# Side-chain replacements in a minibinder against FliJ

The target is the flagellar protein FliJ from Alkalimarinus.

Target sequence: MRRSKRLQVVLELAKRKEDEALKAMQASQQNLRMQHDKLQELIRYQQEYQQALRDAFSTGATAANCATYQHFLSQVGGAIEQQQQVVSLAEEQLNKAKEHWQTLYEKQKGMGGLIDRFRDEEDLEIEKKEQKMIDELSQRKRT

Starting binder sequence: RRRRRRRLRRIIEAALEFLEQLLEAFDQVSELRRNSGSGEDKEKAEEQLEDILPLARIAFRFFAFLIDQVLQ

The two are predicted to dock like this:
Amino acid sequence: MRRSKRLQVVLELAKRKEDEALKAMQASQQNLRMQHDKLQELIRYQQEYQQALRDAFSTGATAANCATYQHFLSQVGGAIEQQQQVVSLAEEQLNKAKEHWQTLYEKQKGMGGLIDRFRDEEDLEIEKKEQKMIDELSQRKRT
Amino acid sequence: RRRRRRRLRRIIEAALEFLEQLLEAFDQVSELRRNSGSGEDKEKAEEQLEDILPLARIAFRFFAFLIDQVLQ
């Protein structure tokens, strides 16, 4: 079996590994999008609550339990802070998955180029052998 | 699985604590309304009660959102 054909099997395995890494990267992208959406929802609850508090205070109300309202805002703030860290970890994981995929993509592309070069060299050697044989047969017929 | 149950328990405990505080605030403002001697003071207490409801609704939705996140 030609060297380029044997290496083609290895290239197909490398392409499978690259495809698996691509799917893992896409899953990481979806996770980041989901975590970012959750963060935005938490920020929306915070903003809605703060607006409702401003409305309540603008009517001159003495908040009998101002500590209660501030306690809730503290809890929302804590959830936001925690979710910000989840988003940051999801970004880090996406970056790692992207680097892994890119490494495998570059390797399989380099291997493909090498295999193409070997195939061209092999084809050239076969053509040289065929031409030499044709020339030898033509010489025998004249003689 | 145990981390999910602990997180859920903490959210429910926080929601119950907040609900208890809201009910105390509601009772205090309701007493103020009943015991007010002037129409202006009663109207003020009525506005405070009306302002508590939107705050309670937002907090309820927030805790429900957190619980839903844990259950996903």

Every structure and effect described here is a prediction, and none rests on a measurement.

Design 1. The starting binder, which is the first working design, receives A to M at position 25. This alanine, in the binder's first helix, rests against target N65. Predicted affinity is essentially unchanged, and the replacement is not kept. Methionine reaches beyond N65 to target T68 and Y69, but the wider contact alone brings no evident benefit.

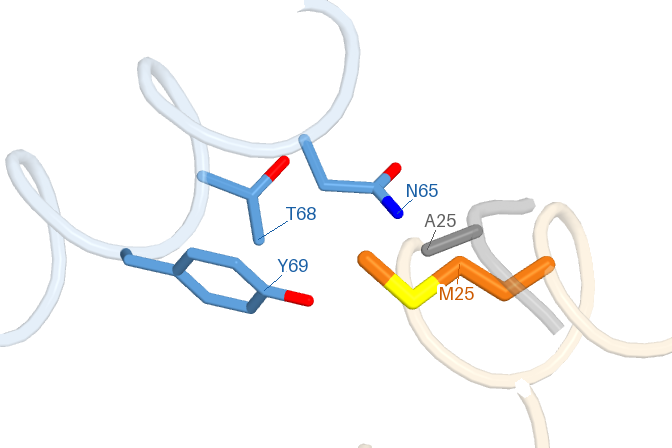
A to M at position 25 beside target N65, T68 and Y69, with the old side chain gray, the new one orange and target residues blue. The close-ups each come from a single predicted structure, whose polar contacts are dashed; the text counts only contacts that most of the models share.

Design 2. The replacement is K to R at position 44, in the second helix, where the lysine only grazes target G60. The calculation shows no preference, so lysine stays. Arginine keeps the positive charge and finds no lasting contact with the target.

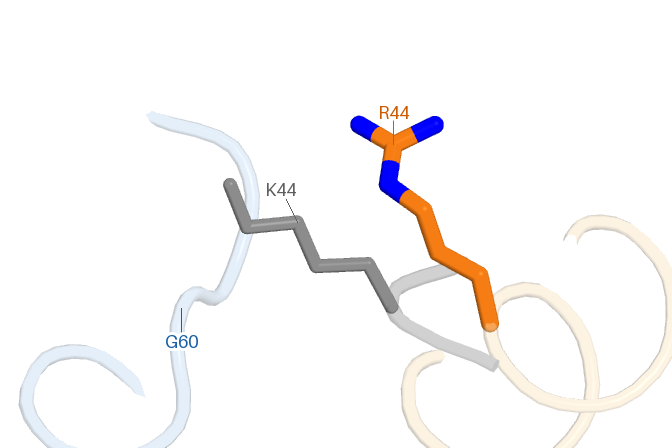
K to R at position 44, near target G60.

Design 3. Three replacements are combined: A to M at position 25, L to Q at position 66 and Q to D at position 69. Beforehand, binder A25 touches target N65, L66 brushes target L42, and Q69 lies against target K38. Predicted affinity increases, and all three enter the working design. M25 contacts target N65 and T68, Q66 lightly touches target L42 and A79, and D69 adds a salt bridge to its contact with K38. Since M25 alone makes no difference, the new charge pair is a plausible cause, although its effect cannot be separated from those of its companions.

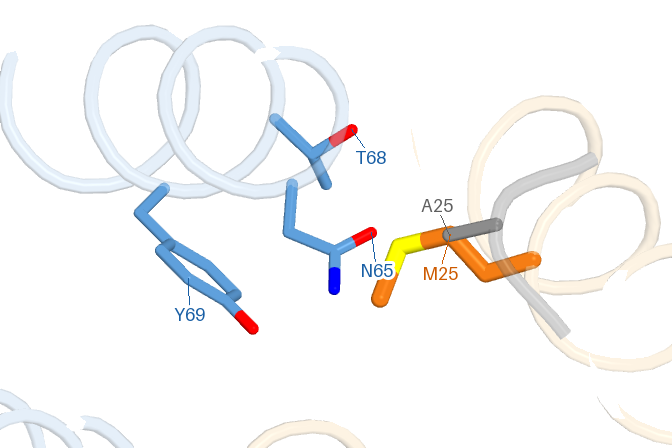
A to M at position 25, with target N65, T68 and Y69.

Design 4. K to R at position 44 is applied to the new working design, in which the lysine has no stable target contact. Predicted affinity stays level, and the replacement is dropped. Arginine also fails to engage the target. A hydrogen bond appears elsewhere, between binder E17 and target H71, without apparent benefit.

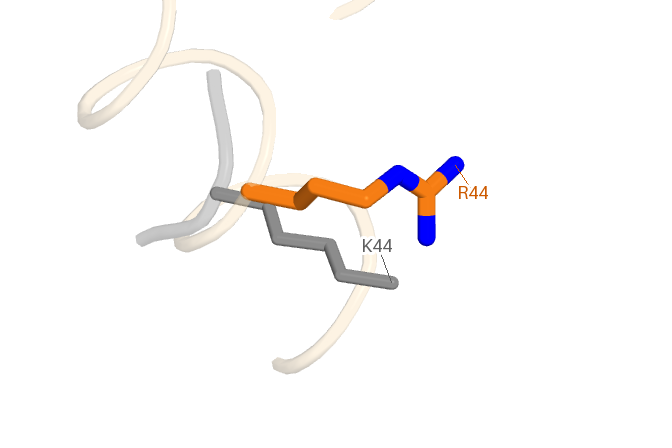
K to R at position 44, with no target residue near enough to be drawn.

Design 5. The binder receives R to Y at position 7, Q to P at position 48 and R to K at position 61. R7 and Q48 skim target Q82 and G60, respectively. R61 lies against target Y45, shares a backbone hydrogen bond with it, and forms a salt bridge with target E48. The combination is disfavored by the calculation and is discarded. Y7 settles against Q82, P48 holds no target contact, and K61 still touches Y45 but loses both polar interactions. That loss may be responsible, as may strain from a proline within the helix.

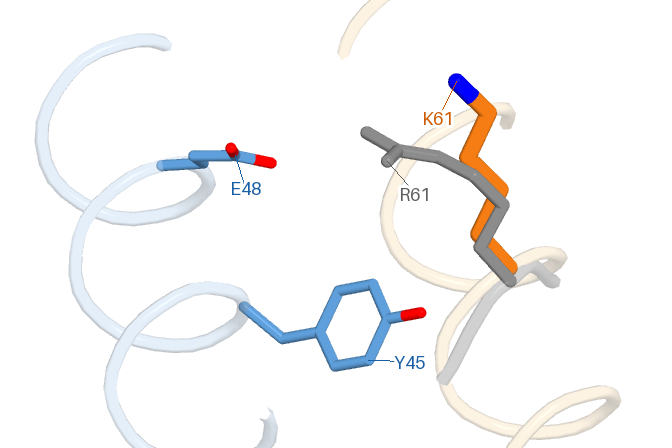
R to K at position 61, with target Y45 and E48.

Design 6. This design joins D to I at position 51, A to I at position 59 and F to L at position 65. D51 touches target A56 and hydrogen bonds to target T59, A59 sits against target F72, and F65 covers target K38, E41, L42 and Y45. Predicted affinity is far lower, and none is retained. The binder can no longer be placed reliably, so there are no new contacts to interpret. A lost hydrogen bond, crowding at position 59 and removal of an aromatic ring are all possible causes.

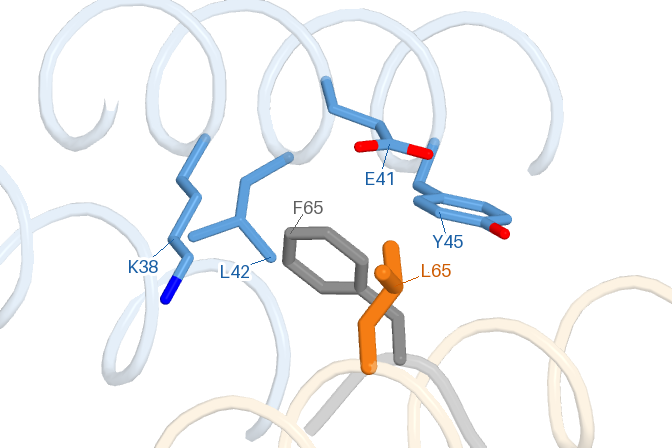
F to L at position 65, with target K38, E41, L42 and Y45.

Design 7. L to Y at position 22 alters a first-helix residue that has no persistent contact with the target. Predicted affinity is higher, and Y22 is carried forward. The tyrosine lies against target T68 and hydrogen bonds to target Y49. Meanwhile, binder F18 trades contact with T68 for target Q75, which binder F62 ceases to touch. The ring probably helps by reaching surface that leucine leaves uncovered.

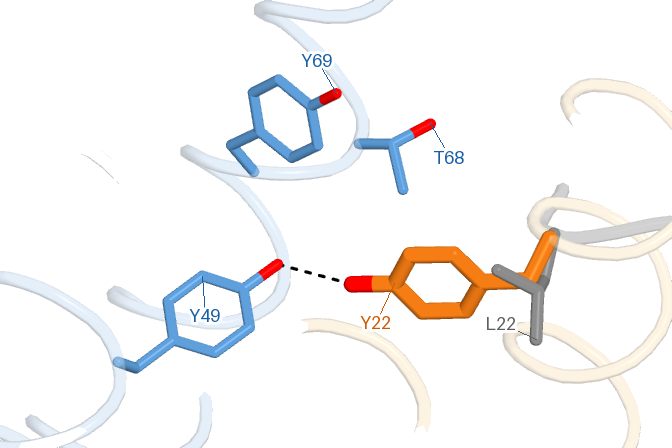
L to Y at position 22, with target Y49, T68 and Y69.

Design 8. The replacement is I to K at position 58, where isoleucine nestles against target E48 and Y49. Predicted affinity decreases sharply, so isoleucine remains. Lysine touches target Y49 and A52 and makes a backbone hydrogen bond to target Y45, but forms no salt bridge with E48. Binder F18 also loses target H71 and Q75, and Y22 loses its hydrogen bond. The site appears to need a nonpolar side chain despite the nearby acid, perhaps because partly burying an unpaired charge is costly.

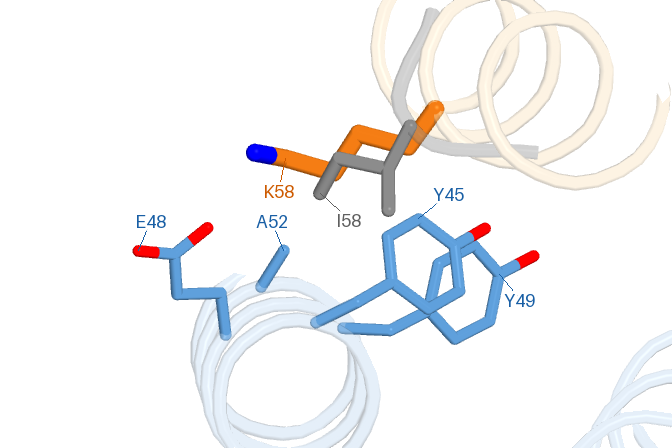
I to K at position 58, with target Y45, E48, Y49 and A52.

Design 9. F to Y at position 65 adds a hydroxyl to the ring that covers target K38, E41, L42 and Y45. The calculation rates the two about equally, and phenylalanine is kept. Tyrosine retains these contacts except K38, while target T68 gains a contact from binder F18 and a hydrogen bond from binder Q21. The shared aromatic ring likely does most of the work.

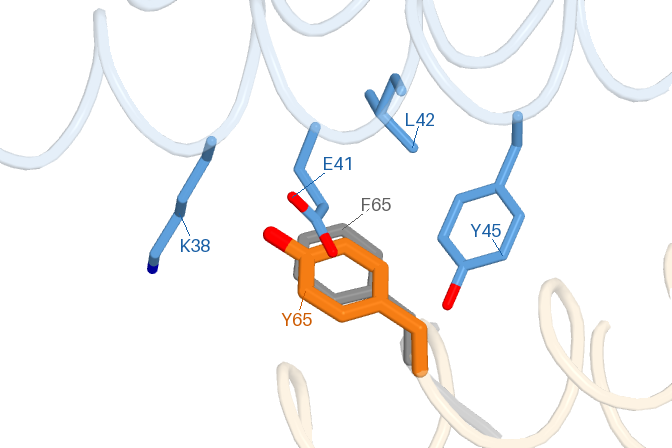
F to Y at position 65, with target K38, E41, L42 and Y45.

Design 10. The binder receives F to L at position 62, whose ring sits among target L42, Y45, F72, V76 and A79. This is strongly disfavored by the calculation and is not adopted. Leucine still meets Y45, F72 and V76 but falls short of L42 and A79. Hydrophobic character alone seems insufficient here, with the larger, flat ring needed to fill the space.

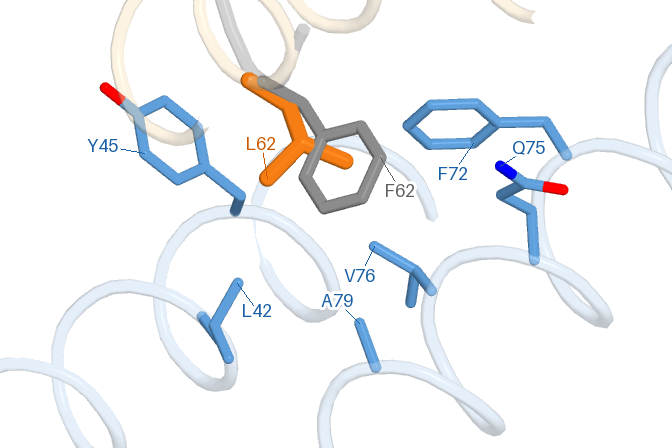
F to L at position 62, with target L42, Y45, F72, Q75, V76 and A79.

Design 11. P to R at position 54 exchanges a second-helix proline that makes no sustained target contact. Predicted affinity increases, and R54 joins the working design. Arginine rests on target A52 and forms a salt bridge with target D55, while binder F18 gains contact with target T68 and binder Q21 hydrogen bonds to it. The benefit may come from the added contact, from relieving the helix of a proline, or from both.

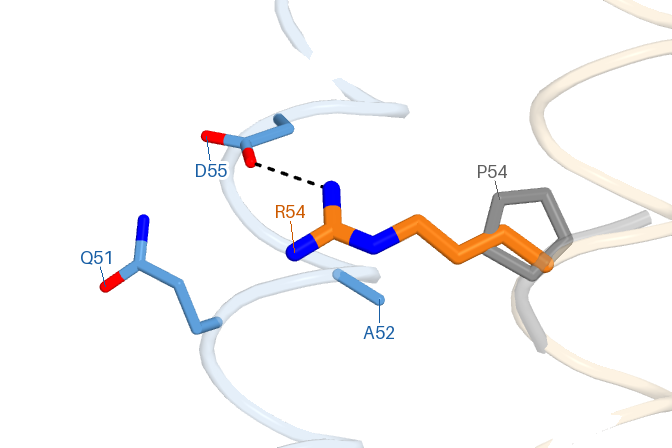
P to R at position 54, with target Q51, A52 and D55.

Design 12. K to R at position 44 recurs, with the lysine now just reaching target T59. There is no appreciable shift in predicted affinity, and lysine stays. Arginine makes the same glancing contact, suggesting that the position is too peripheral for this exchange to matter.

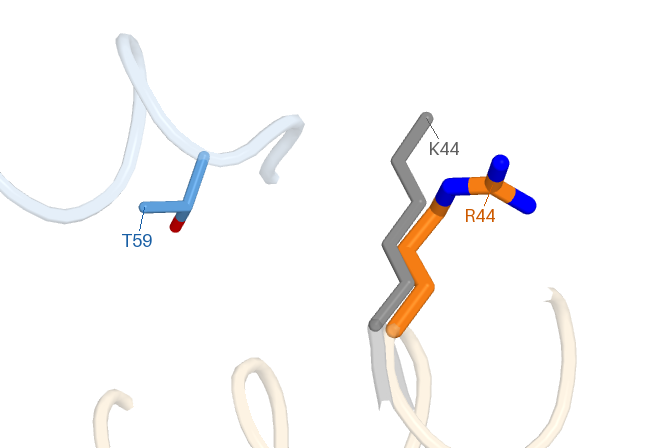
K to R at position 44, near target T59.

Design 13. The replacement is Q to S at position 21, where glutamine leans on target T68 and hydrogen bonds to it. Predicted affinity holds steady, and the working design keeps Q21. The shorter serine scarcely reaches T68, so the hydrogen bond probably contributes little, as is common where water can take its place.

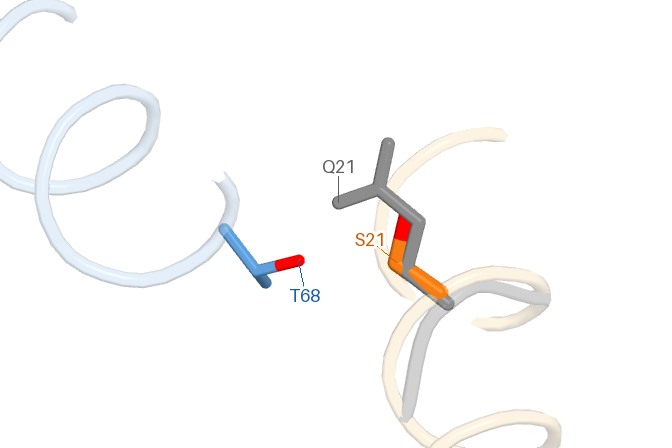
Q to S at position 21, beside target T68.

Design 14. R to L at position 54 exchanges the arginine that touches target A52 and pairs with target D55. The calculation is indifferent, and R54 remains. Leucine preserves the A52 contact without a salt bridge. The gain in design 11 therefore more likely reflects that contact or the removal of proline than the charge pair.

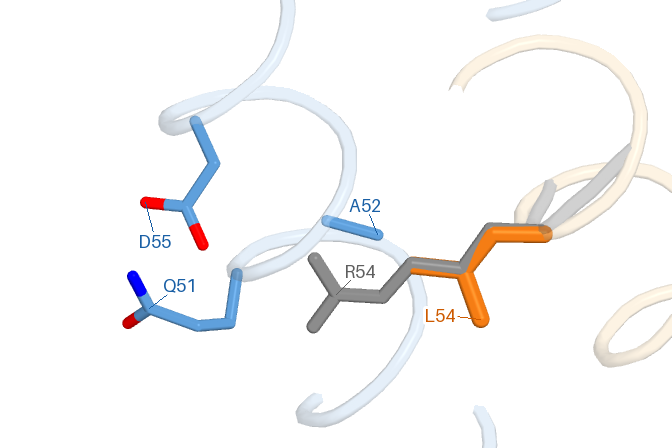
R to L at position 54, with target Q51, A52 and D55.

Design 15. Three replacements come together: F to W at position 18, K to Q at position 44 and L to R at position 55. F18 contacts target T68, H71, F72 and Q75, K44 grazes target T59, and L55 lies among target Y49, A52, L53 and Y69. Predicted affinity decreases greatly, and the set is discarded. No dependable arrangement of the complex emerges. A charge in the largely nonpolar site of L55 is a likely cause, and the bulk of tryptophan may contribute, but neither is tested alone.

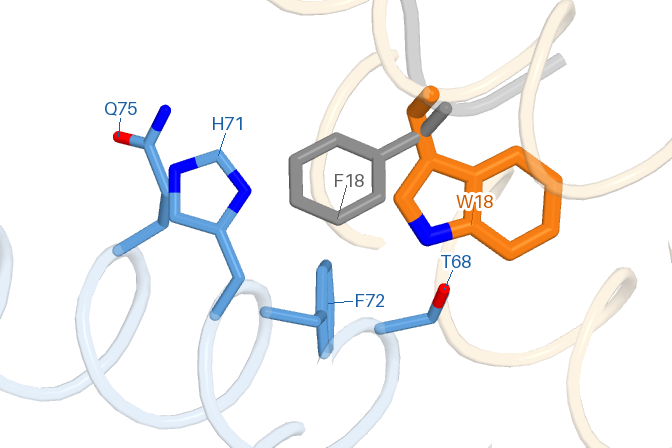
F to W at position 18, overlaid on the working design's pose, with target T68, H71, F72 and Q75.

Design 16. Y to H at position 22 alters the ring that touches target T68 and hydrogen bonds to target Y49. Predicted affinity is about the same, and tyrosine is retained. Histidine keeps the T68 contact but lacks the bond to Y49, and T68 loses its contact with binder F18 and its hydrogen bond with binder Q21. A ring against T68 thus seems to explain design 7 better than the tyrosine hydroxyl does.

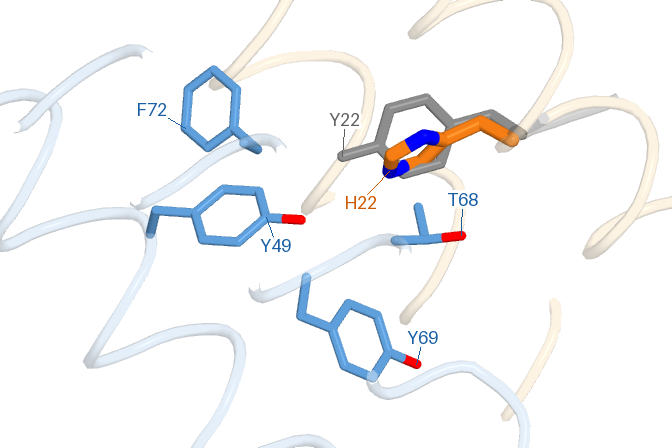
Y to H at position 22, with target Y49, T68, Y69 and F72.

The best overall is design 11, which has a confidently modelled interface and far higher predicted affinity than the starting binder. It carries L to Y at position 22, A to M at position 25, P to R at position 54, L to Q at position 66 and Q to D at position 69.

Final binder sequence: RRRRRRRLRRIIEAALEFLEQYLEMFDQVSELRRNSGSGEDKEKAEEQLEDILRLARIAFRFFAFQIDDVLQ

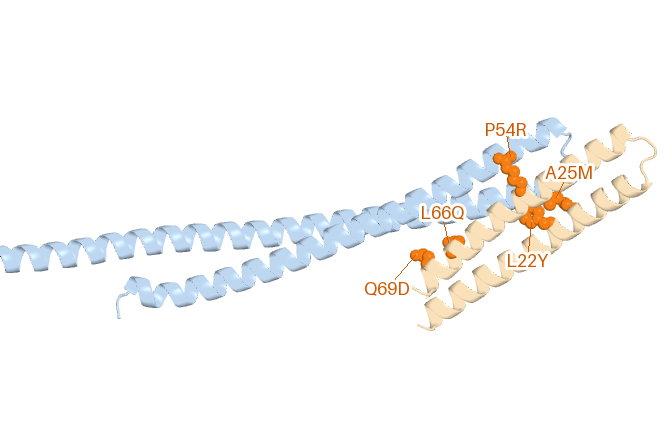
The final complex, with the target pale blue, the binder pale orange and the side chains that differ from the start as orange spheres.

For this target, the predictions favor a nonpolar face on the binder's second helix. The clearest preferences are for a large aromatic ring at position 62, spanning target L42, Y45, F72, V76 and A79, and a hydrophobic side chain at position 58, against target Y49. Position 65 accepts phenylalanine or tyrosine. Binder L55, A59 and F63, with F18 from the first helix, complete the modelled core, although none is varied on its own.

Around that core, the calculation favors a ring at position 22, against target T68, and a helix-compatible residue such as arginine or leucine at position 54, against target A52. Binder R61 and D69 complement the charges of target E48 and K38, but the support for them, as for M25 and Q66, comes only from combined replacements. The exchanges tried at positions 21 and 44 matter little, and an extra hydrogen bond or salt bridge does not reliably raise predicted affinity. The predictions argue against shrinking position 62 to leucine, placing lysine at position 58 and, less certainly, putting a charge at position 55 or proline within the second helix.